# Nanobody substitutions against an SRPBCC family protein

The target was an SRPBCC family protein from Pseudomonadota, possibly a single domain of it. The site was a largely hydrophobic surface formed by helices, strands and glycine-rich loops.

Target sequence: MSQQRIDVVQEFRKPVEEVFAYLADHNNLTKVFGIPVKRVRDGQGDVNGVGSVRSMGFAPLAVEETVVGVVQNQSIDYEITRGGGPLKNHHGRLTFTKTASGSRVQWSITFESPLPVVGTVVRQVLKQGLSMGLRKIA

Starting nanobody (VHH): QVKLEESGGGLVQAGGSLRLSCAASGRTFSYYSVGWFRQTPGKERELVAAILPSDGSTHYADSVKGRFTISRDNAKSTVYLQMNSLKPEDTAVYYCAAQLWDIIFLYWGPGTQVTVSS

In silico complex, binder last:
């Protein structure tokens, strides 16, 4: 198994609370990725919180991701729970930090692939997509 | 990483046929799911047909089943949409799109117009 890690950092001239609220809302991720994203299951206490699920893409091509951790205005953790093909142990984490001129988001994704070439291609595509998507909303 | 270009659109009479092509750059095209979508003015894009990378499974919108066929030639990095028995309601801009399995990014072509006259 080939382990892969992606880290993308984007600065925002917006307060951390605003950026967190925007990215925590599953339905806003359409603007980040340019594909349909919708919440398909509400979280406990917060519709976008822990236990909530988003569907990403077009059926039958869609995958589901479940939020597994939230620290308000600081971090969001999620995992693929349906789809994702041959990738294993996928985990995504957004980290939010206050900066002098606004805020910073670090988007980290880790996963394993049974084939190194496949893992490398996925890493490169995801990194480019996350970078471009976050820049679009900054 | 992937650029898509559609071709094969045009004007055709009802009952006729067209074959659309979606050509892609990149050696790894075989790892992408590919879909054909269509859009009429004022409406959202609708999925018409899709082909998955793993087993080559296909999916079709109910409105085109039995008339349209999606196929894939990985050696040529091309996906085709064979459209038979065309109807005026098939008139739209047709787009191909490619998506990697875990769906962080979706690539789109610029689109090709299909016009079906009665």
């Amino acid at each position: 198994m080939s382990q892969q890690r992606i880290d993308v950092v984007q600065e925002f001239r917006k307060p951390v609370e605003e950026v967190f609220a925007y990215l925590a809302d599953h339905n806003n991720l359409t603007k980040v990725f340019g594909i349909p994203v919708k919440r398909v299951r509400d979280g406990q206490g917060d519709v976008n919180g822990v236990g909530s699920v988003r569907s990403m893409g077009f059926a039958p091509l869609a995958v589901e991701e479940t939020v597994v951790g939230v620290v308000q205005n600081q971090s969001i953790d999620y995992e693929i729970t349906r789809g994702g093909g041959p990738l294993k142990n996928h985990h995504g984490r957004l980290t939010f930090t206050k900066t002098a001129s606004g805020s910073r988001v670090q988007w980290s994704i880790t996963f394993e692939s049974p084939l190194p070439v496949v893992g490398t291609v996925v890493r490169q595509v995801l990194k480019q997509g996350l970078s471009m998507g976050l820049r679009k909303i900054a | 990483q992937v650029k898509l270009e559609e071709s094969g659109g045009g004007l055709v009479q009802a009952g006729g046929s067209l074959r659309l092509s979606c050509a892609a750059s990149g050696r790894t095209f075989s790892y992408y799911s590919v879909g054909w979508f269509r859009q009429t003015p004022g409406k959202e894009r609708e999925l018409v047909a899709a082909i998955l990378p793993s087993d080559g499974s296909t999916h079709y919108a109910d409105s085109v089943k039995g008339r349209f066929t999606i196929s894939r030639d990985n050696a040529k990095s091309t996906v085709y949409l064979q459209m038979n028995s065309l109807k005026p309601e098939d008139t739209a801009v047709y787009y191909c799109a490619a998506q990697l399995w875990d769906i962080i990014f979706l690539y789109w072509g610029p689109g090709t117009q299909v016009t079906v006259s009665s």

All structures and binding effects here were computed, and would need experiments to confirm them. Each design was compared with its parent, the best design up to that point. Numbering is sequential along each chain rather than an antibody scheme, and residues belong to the nanobody unless marked as the target's.

## T28N and W101E

With T28N in CDR1 and W101E in CDR3, predicted affinity fell. T28 had rested on target V121, and W101 on target P86 and V118. The variant could not be placed reliably. Polar groups may have suited these greasy patches poorly, but neither substitution was tested alone.

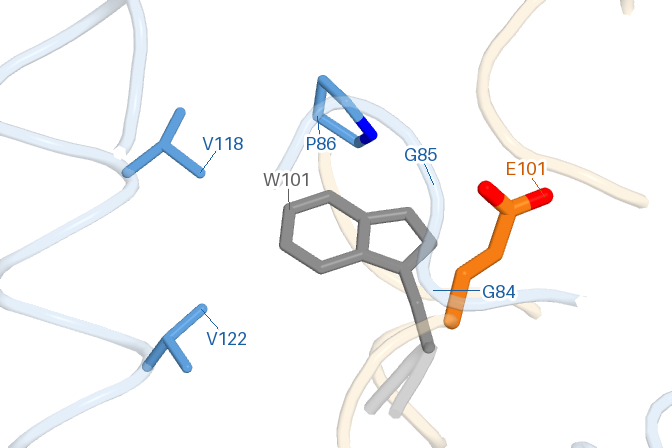
W101E near target P86, V118 and V122, with the old side chain gray, the new one orange and target residues blue. Only one of the repeated predictions is pictured each time, with dashes for its possible hydrogen bonds; some don't hold up in repeat predictions, and the text doesn't count them.

## S33A

Checked in silico, S33A in CDR1 looked like a wash. Serine and alanine both only grazed target L61, so the hydroxyl apparently contributed little. New contacts from L47 to target P60 and D102 to target G84 brought no clear benefit.

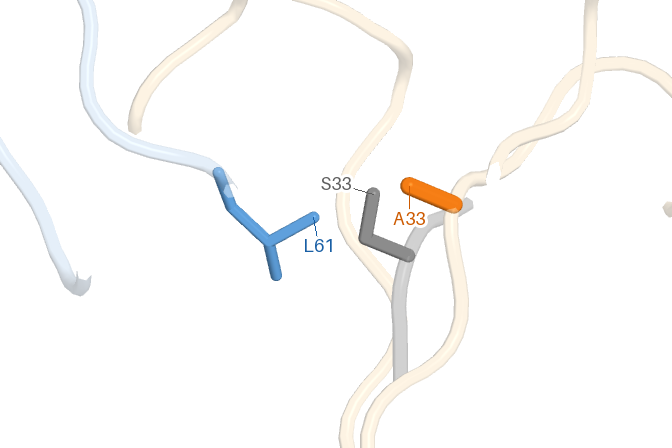
S33A beside target L61.

## Y31F

The Y31F variant showed essentially unchanged predicted binding. Either CDR1 ring lay against target V118, suggesting that this contact did not need the hydroxyl. W101 lost its own contact with that valine at no evident cost.

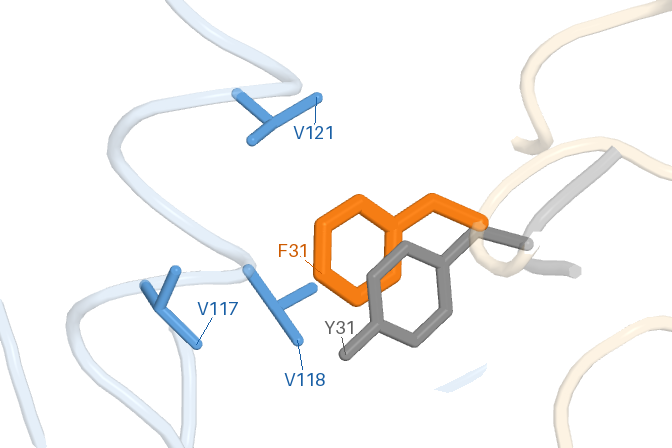
Y31F with target V117, V118 and V121.

## H59I and Y107A

For modelled binding, H59I in CDR2 with Y107A in CDR3 was neutral. Isoleucine kept histidine's contact with target P60, while alanine gave up tyrosine's faint touch on target V125. The pose shifted: D102 met target G83 and hydrogen-bonded to the backbone of target G84 and G85, while A50 left target L61. The starting design remained the parent.

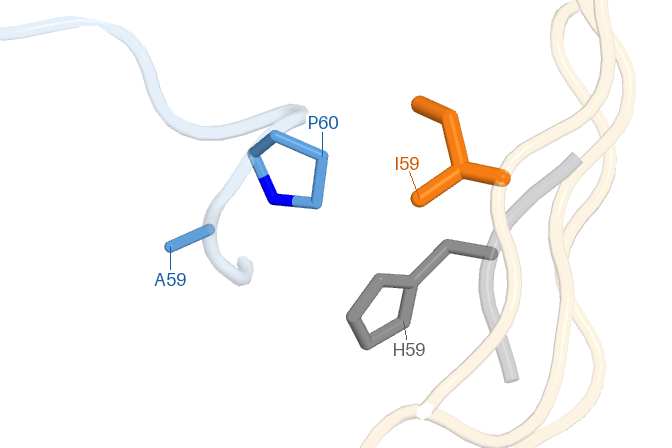
H59I near target A59 and P60.

## Y32R and D102E

Predicted affinity dropped with Y32R in CDR1 and D102E in CDR3. Y32 had brushed target V125, and D102 had sat against target L87. No dependable pose emerged, leaving the cause uncertain, though both substitutions introduced long, charged side chains near hydrophobic residues.

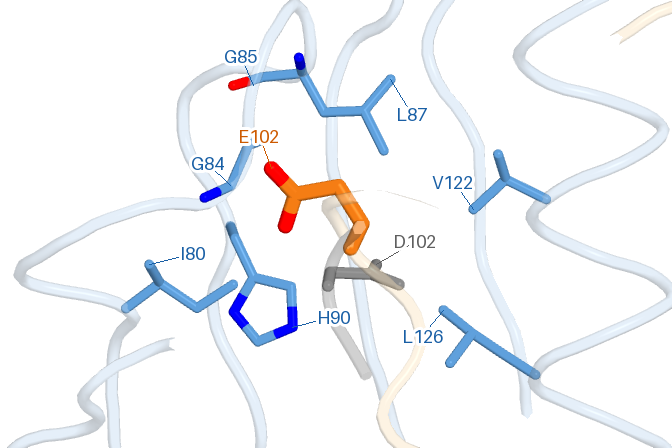
D102E with target I80, G84, G85 and L87.

## D102G and I104P

In silico, the CDR3 pair D102G and I104P looked like a major upgrade, and it became the parent. Where aspartate had pressed on target L87, glycine only skimmed target V63 and G83. Position 104 kept target F33 but exchanged target L126 for M56, and A50 moved from target L61 to P60.

Removing a charge from a greasy surface may have helped, as may proline's stiffening of the loop. Their contributions could not be separated.

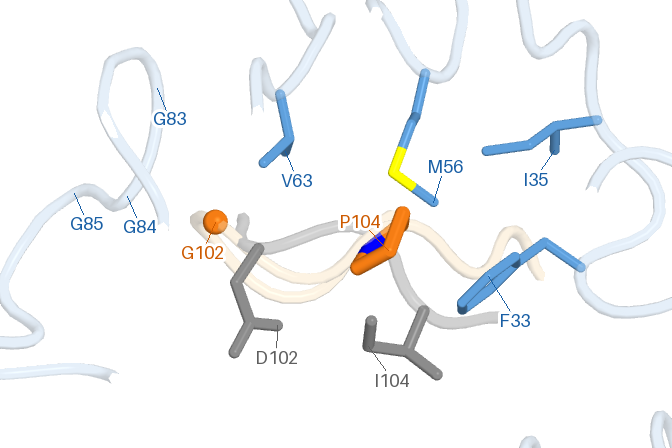
I104P and D102G among target F33, M56, V63 and G83.

## I103K and L106Q

The variant with I103K and L106Q, both in CDR3, showed much poorer predicted binding. I103 had nestled against target V122 and L126, and L106 against target I35 and F58. The variant had no trustworthy pose, plausibly because burying charged or polar groups there would strip their water without supplying partners.

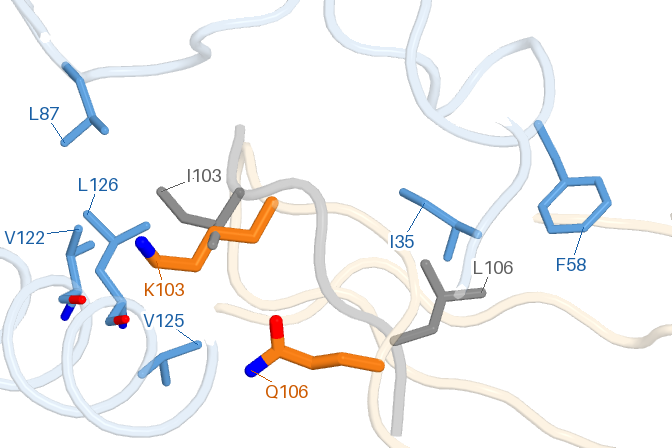
I103K and L106Q, laid onto the parent's pose, near target I35, F58, V122 and L126.

## L106W

L106W was beneficial for modelled binding and was carried forward. The larger CDR3 side chain kept target I35 and F58 and also reached target L61. S33 and A50 settled against that leucine too, with A50 leaving target P60, and framework W108 regained target F58. The indole probably covered this hydrophobic patch more fully than leucine had.

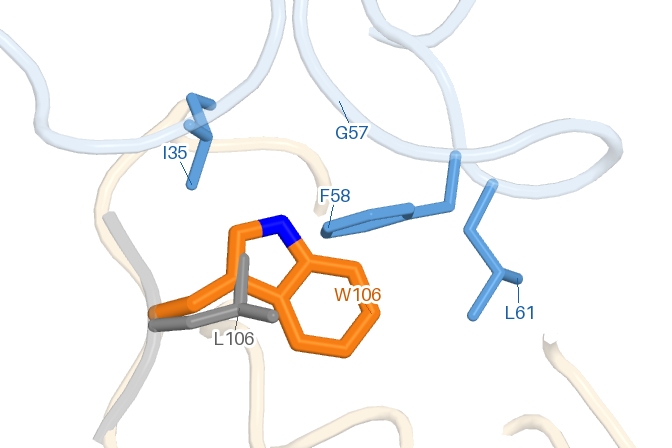
L106W with target I35, G57, F58 and L61.

## S33T

Predicted affinity stayed level with S33T. Both CDR1 side chains contacted target L61. L47 gained a contact with that leucine, while Q99 lost its hydrogen bond to the same residue's backbone, so the changes may have cancelled. Serine stayed.

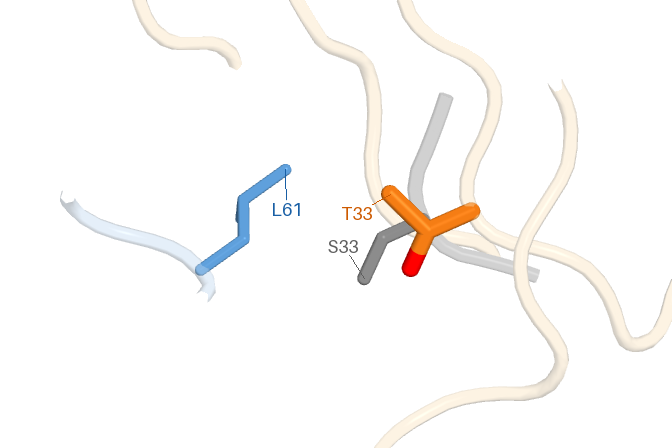
S33T next to target L61.

## Y32D and P104I

Y32D in CDR1 with P104I in CDR3 looked like a severe downgrade in silico. Y32 had lightly touched target V121 and V125, whereas aspartate made no lasting contact. I104 kept target F33 and M56 and added target I35 and V63, and I103 gained target V125.

However, T28 left target V121, L100 left target V125, and Q99 lost its hydrogen bond to target L61. Either the new charge or the loss of proline's rigidity could have unsettled the fit.

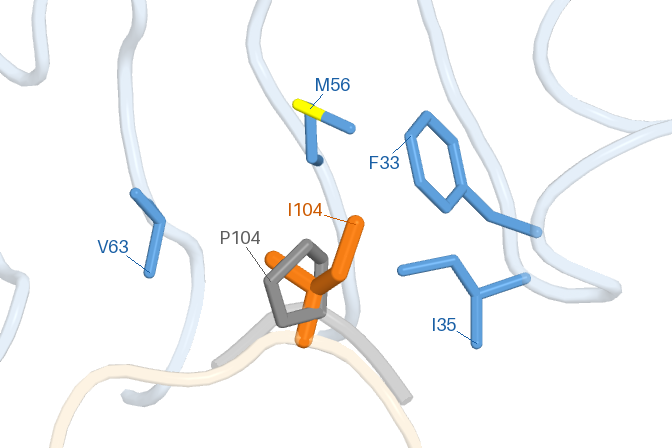
P104I with target F33, I35, M56 and V63.

## F105Q

The F105Q variant showed far weaker predicted binding. This CDR3 ring had lain among target F33, V125, L126, G129 and L130. Glutamine kept all but target L130, and I103 picked up target V125. The contacts changed little, so chemistry was the likelier cause: a flexible amide substitutes poorly for a flat, nonpolar ring in a hydrophobic hollow.

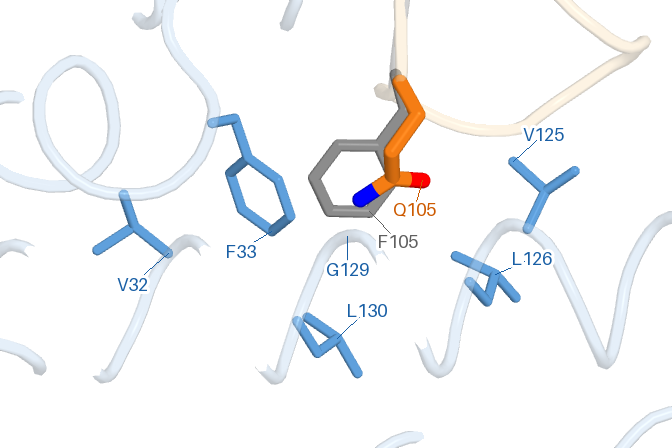
F105Q among target F33, V125, L126, G129 and L130.

## W101V and Y107V

For modelled binding, the CDR3 pair W101V and Y107V was detrimental. V101 kept tryptophan's contact with target P86 and added target G85. V107 lost tyrosine's contact with target V125, a possible cause, although alanine had been tolerated there alongside H59I in an earlier parent.

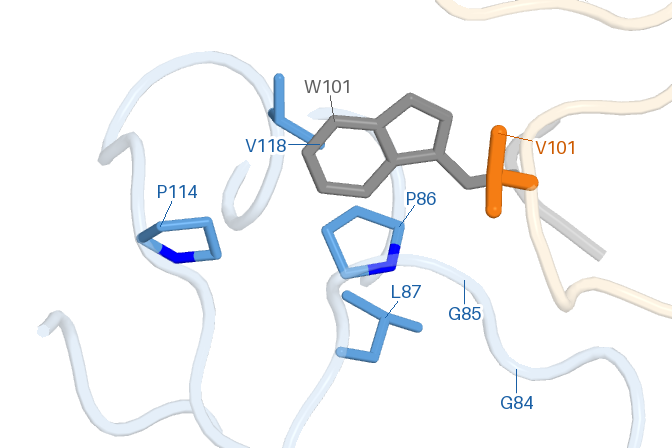
W101V near target G85 and P86.

## L52R and W101Q

Predicted affinity rose with L52R in CDR2 and W101Q in CDR3, making this design the parent. Arginine preserved leucine's contact with target L61 and added a hydrogen bond to the backbone of target P60. Glutamine still leaned on target P86, and G102 formed a backbone-to-backbone hydrogen bond with target G83.

Arginine seemed well suited, since its stem can cover a leucine while its tip reaches a carbonyl. Still, the gain belonged to the pair.

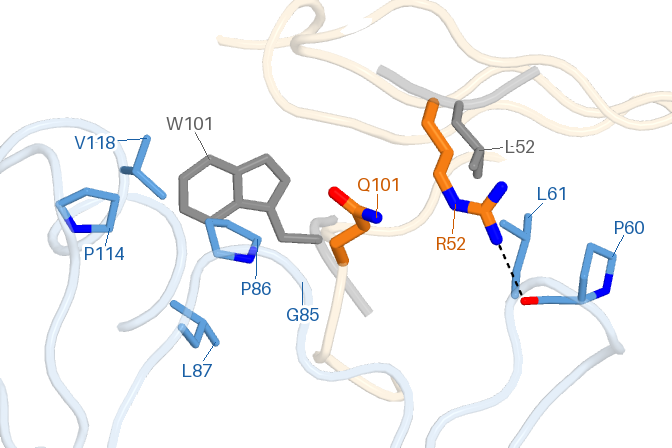
W101Q and L52R with target P60, L61 and P86.

## Y32H and A50I

Checked in silico, Y32H in CDR1 with A50I in CDR2 looked like a downgrade. Histidine lost tyrosine's glancing contacts with target V121 and V125. Isoleucine kept alanine's contact with target L61 and added target P60, but R52's hydrogen bond to that proline disappeared, as did Y107's contact with target V125. The added bulk may have crowded R52, though Y32H could also have been responsible.

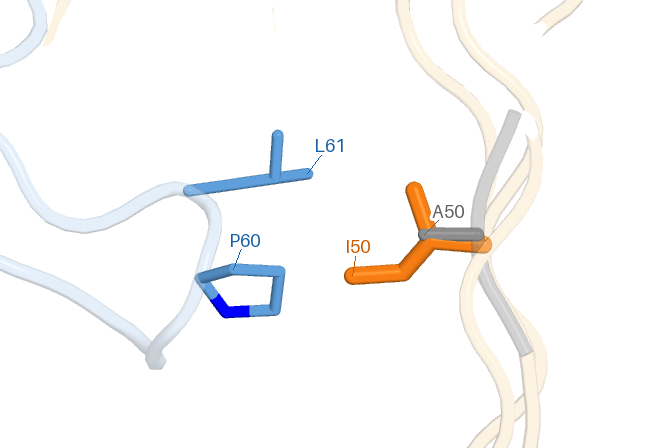
A50I beside target P60 and L61.

## G102V and Y107R

The variant with G102V and Y107R, both in CDR3, showed much poorer predicted binding. V102 contacted target I80, G84 and L87 but lacked glycine's backbone hydrogen bond with target G83. Arginine exchanged tyrosine's contact with target V125 for a faint one with target Q128.

I103 gained target V125, but F105 lost it, and Q99 lost its hydrogen bond to target L61. Branched valine may have distorted the loop, though its effect was not isolated.

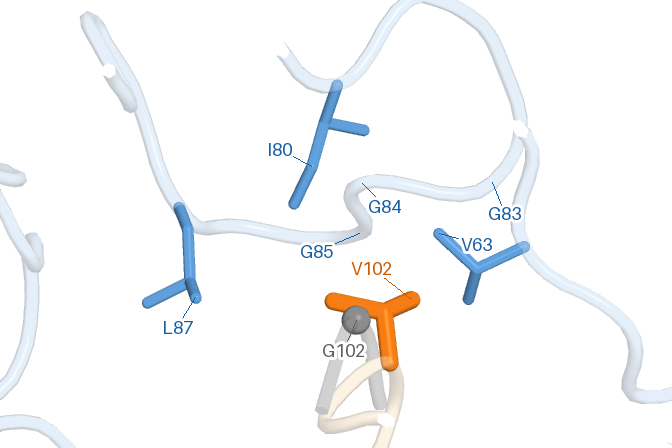
G102V with target I80, G83, G84 and L87.

## The resulting nanobody

The best design overall carried L52R, W101Q, D102G, I104P and L106W. It was predicted to bind far better than the start, with a confidently modelled interface.

Final sequence: QVKLEESGGGLVQAGGSLRLSCAASGRTFSYYSVGWFRQTPGKERELVAAIRPSDGSTHYADSVKGRFTISRDNAKSTVYLQMNSLKPEDTAVYYCAAQLQGIPFWYWGPGTQVTVSS

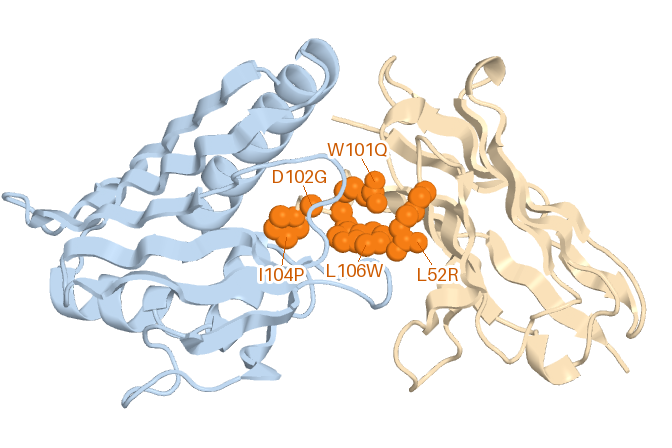
The whole final complex, with the target pale blue, the nanobody pale orange and side chains that differ from the start as orange spheres.

## What this target wants from a binder

The predictions favored a hydrophobic CDR3 core. The clearest evidence came from single substitutions: phenylalanine at 105 beside target F33, L126 and L130, and tryptophan at 106 across target I35, F58 and L61. Aliphatic L100 and I103 covered the target helix around V122, while framework F37 and W108 flanked target F58.

Glycine at 102 and proline at 104 were favored together, probably for the loop shape they allowed. Polar groups fitted where they could reach the target's backbone, as R52 did at target P60 and Q99 at target L61. Position 101 did not need an aromatic ring, at least alongside R52, and conservative substitutions at 31 and 33 mattered little.

The predictions argued against polar side chains in the core, most directly at 105 and jointly at 103 and 106. Replacing Y32, or enlarging 50 or 102, also fared badly, though only in paired substitutions. Extra hydrophobic contacts did not pay off in designs that also lost hydrogen bonds to the target's backbone.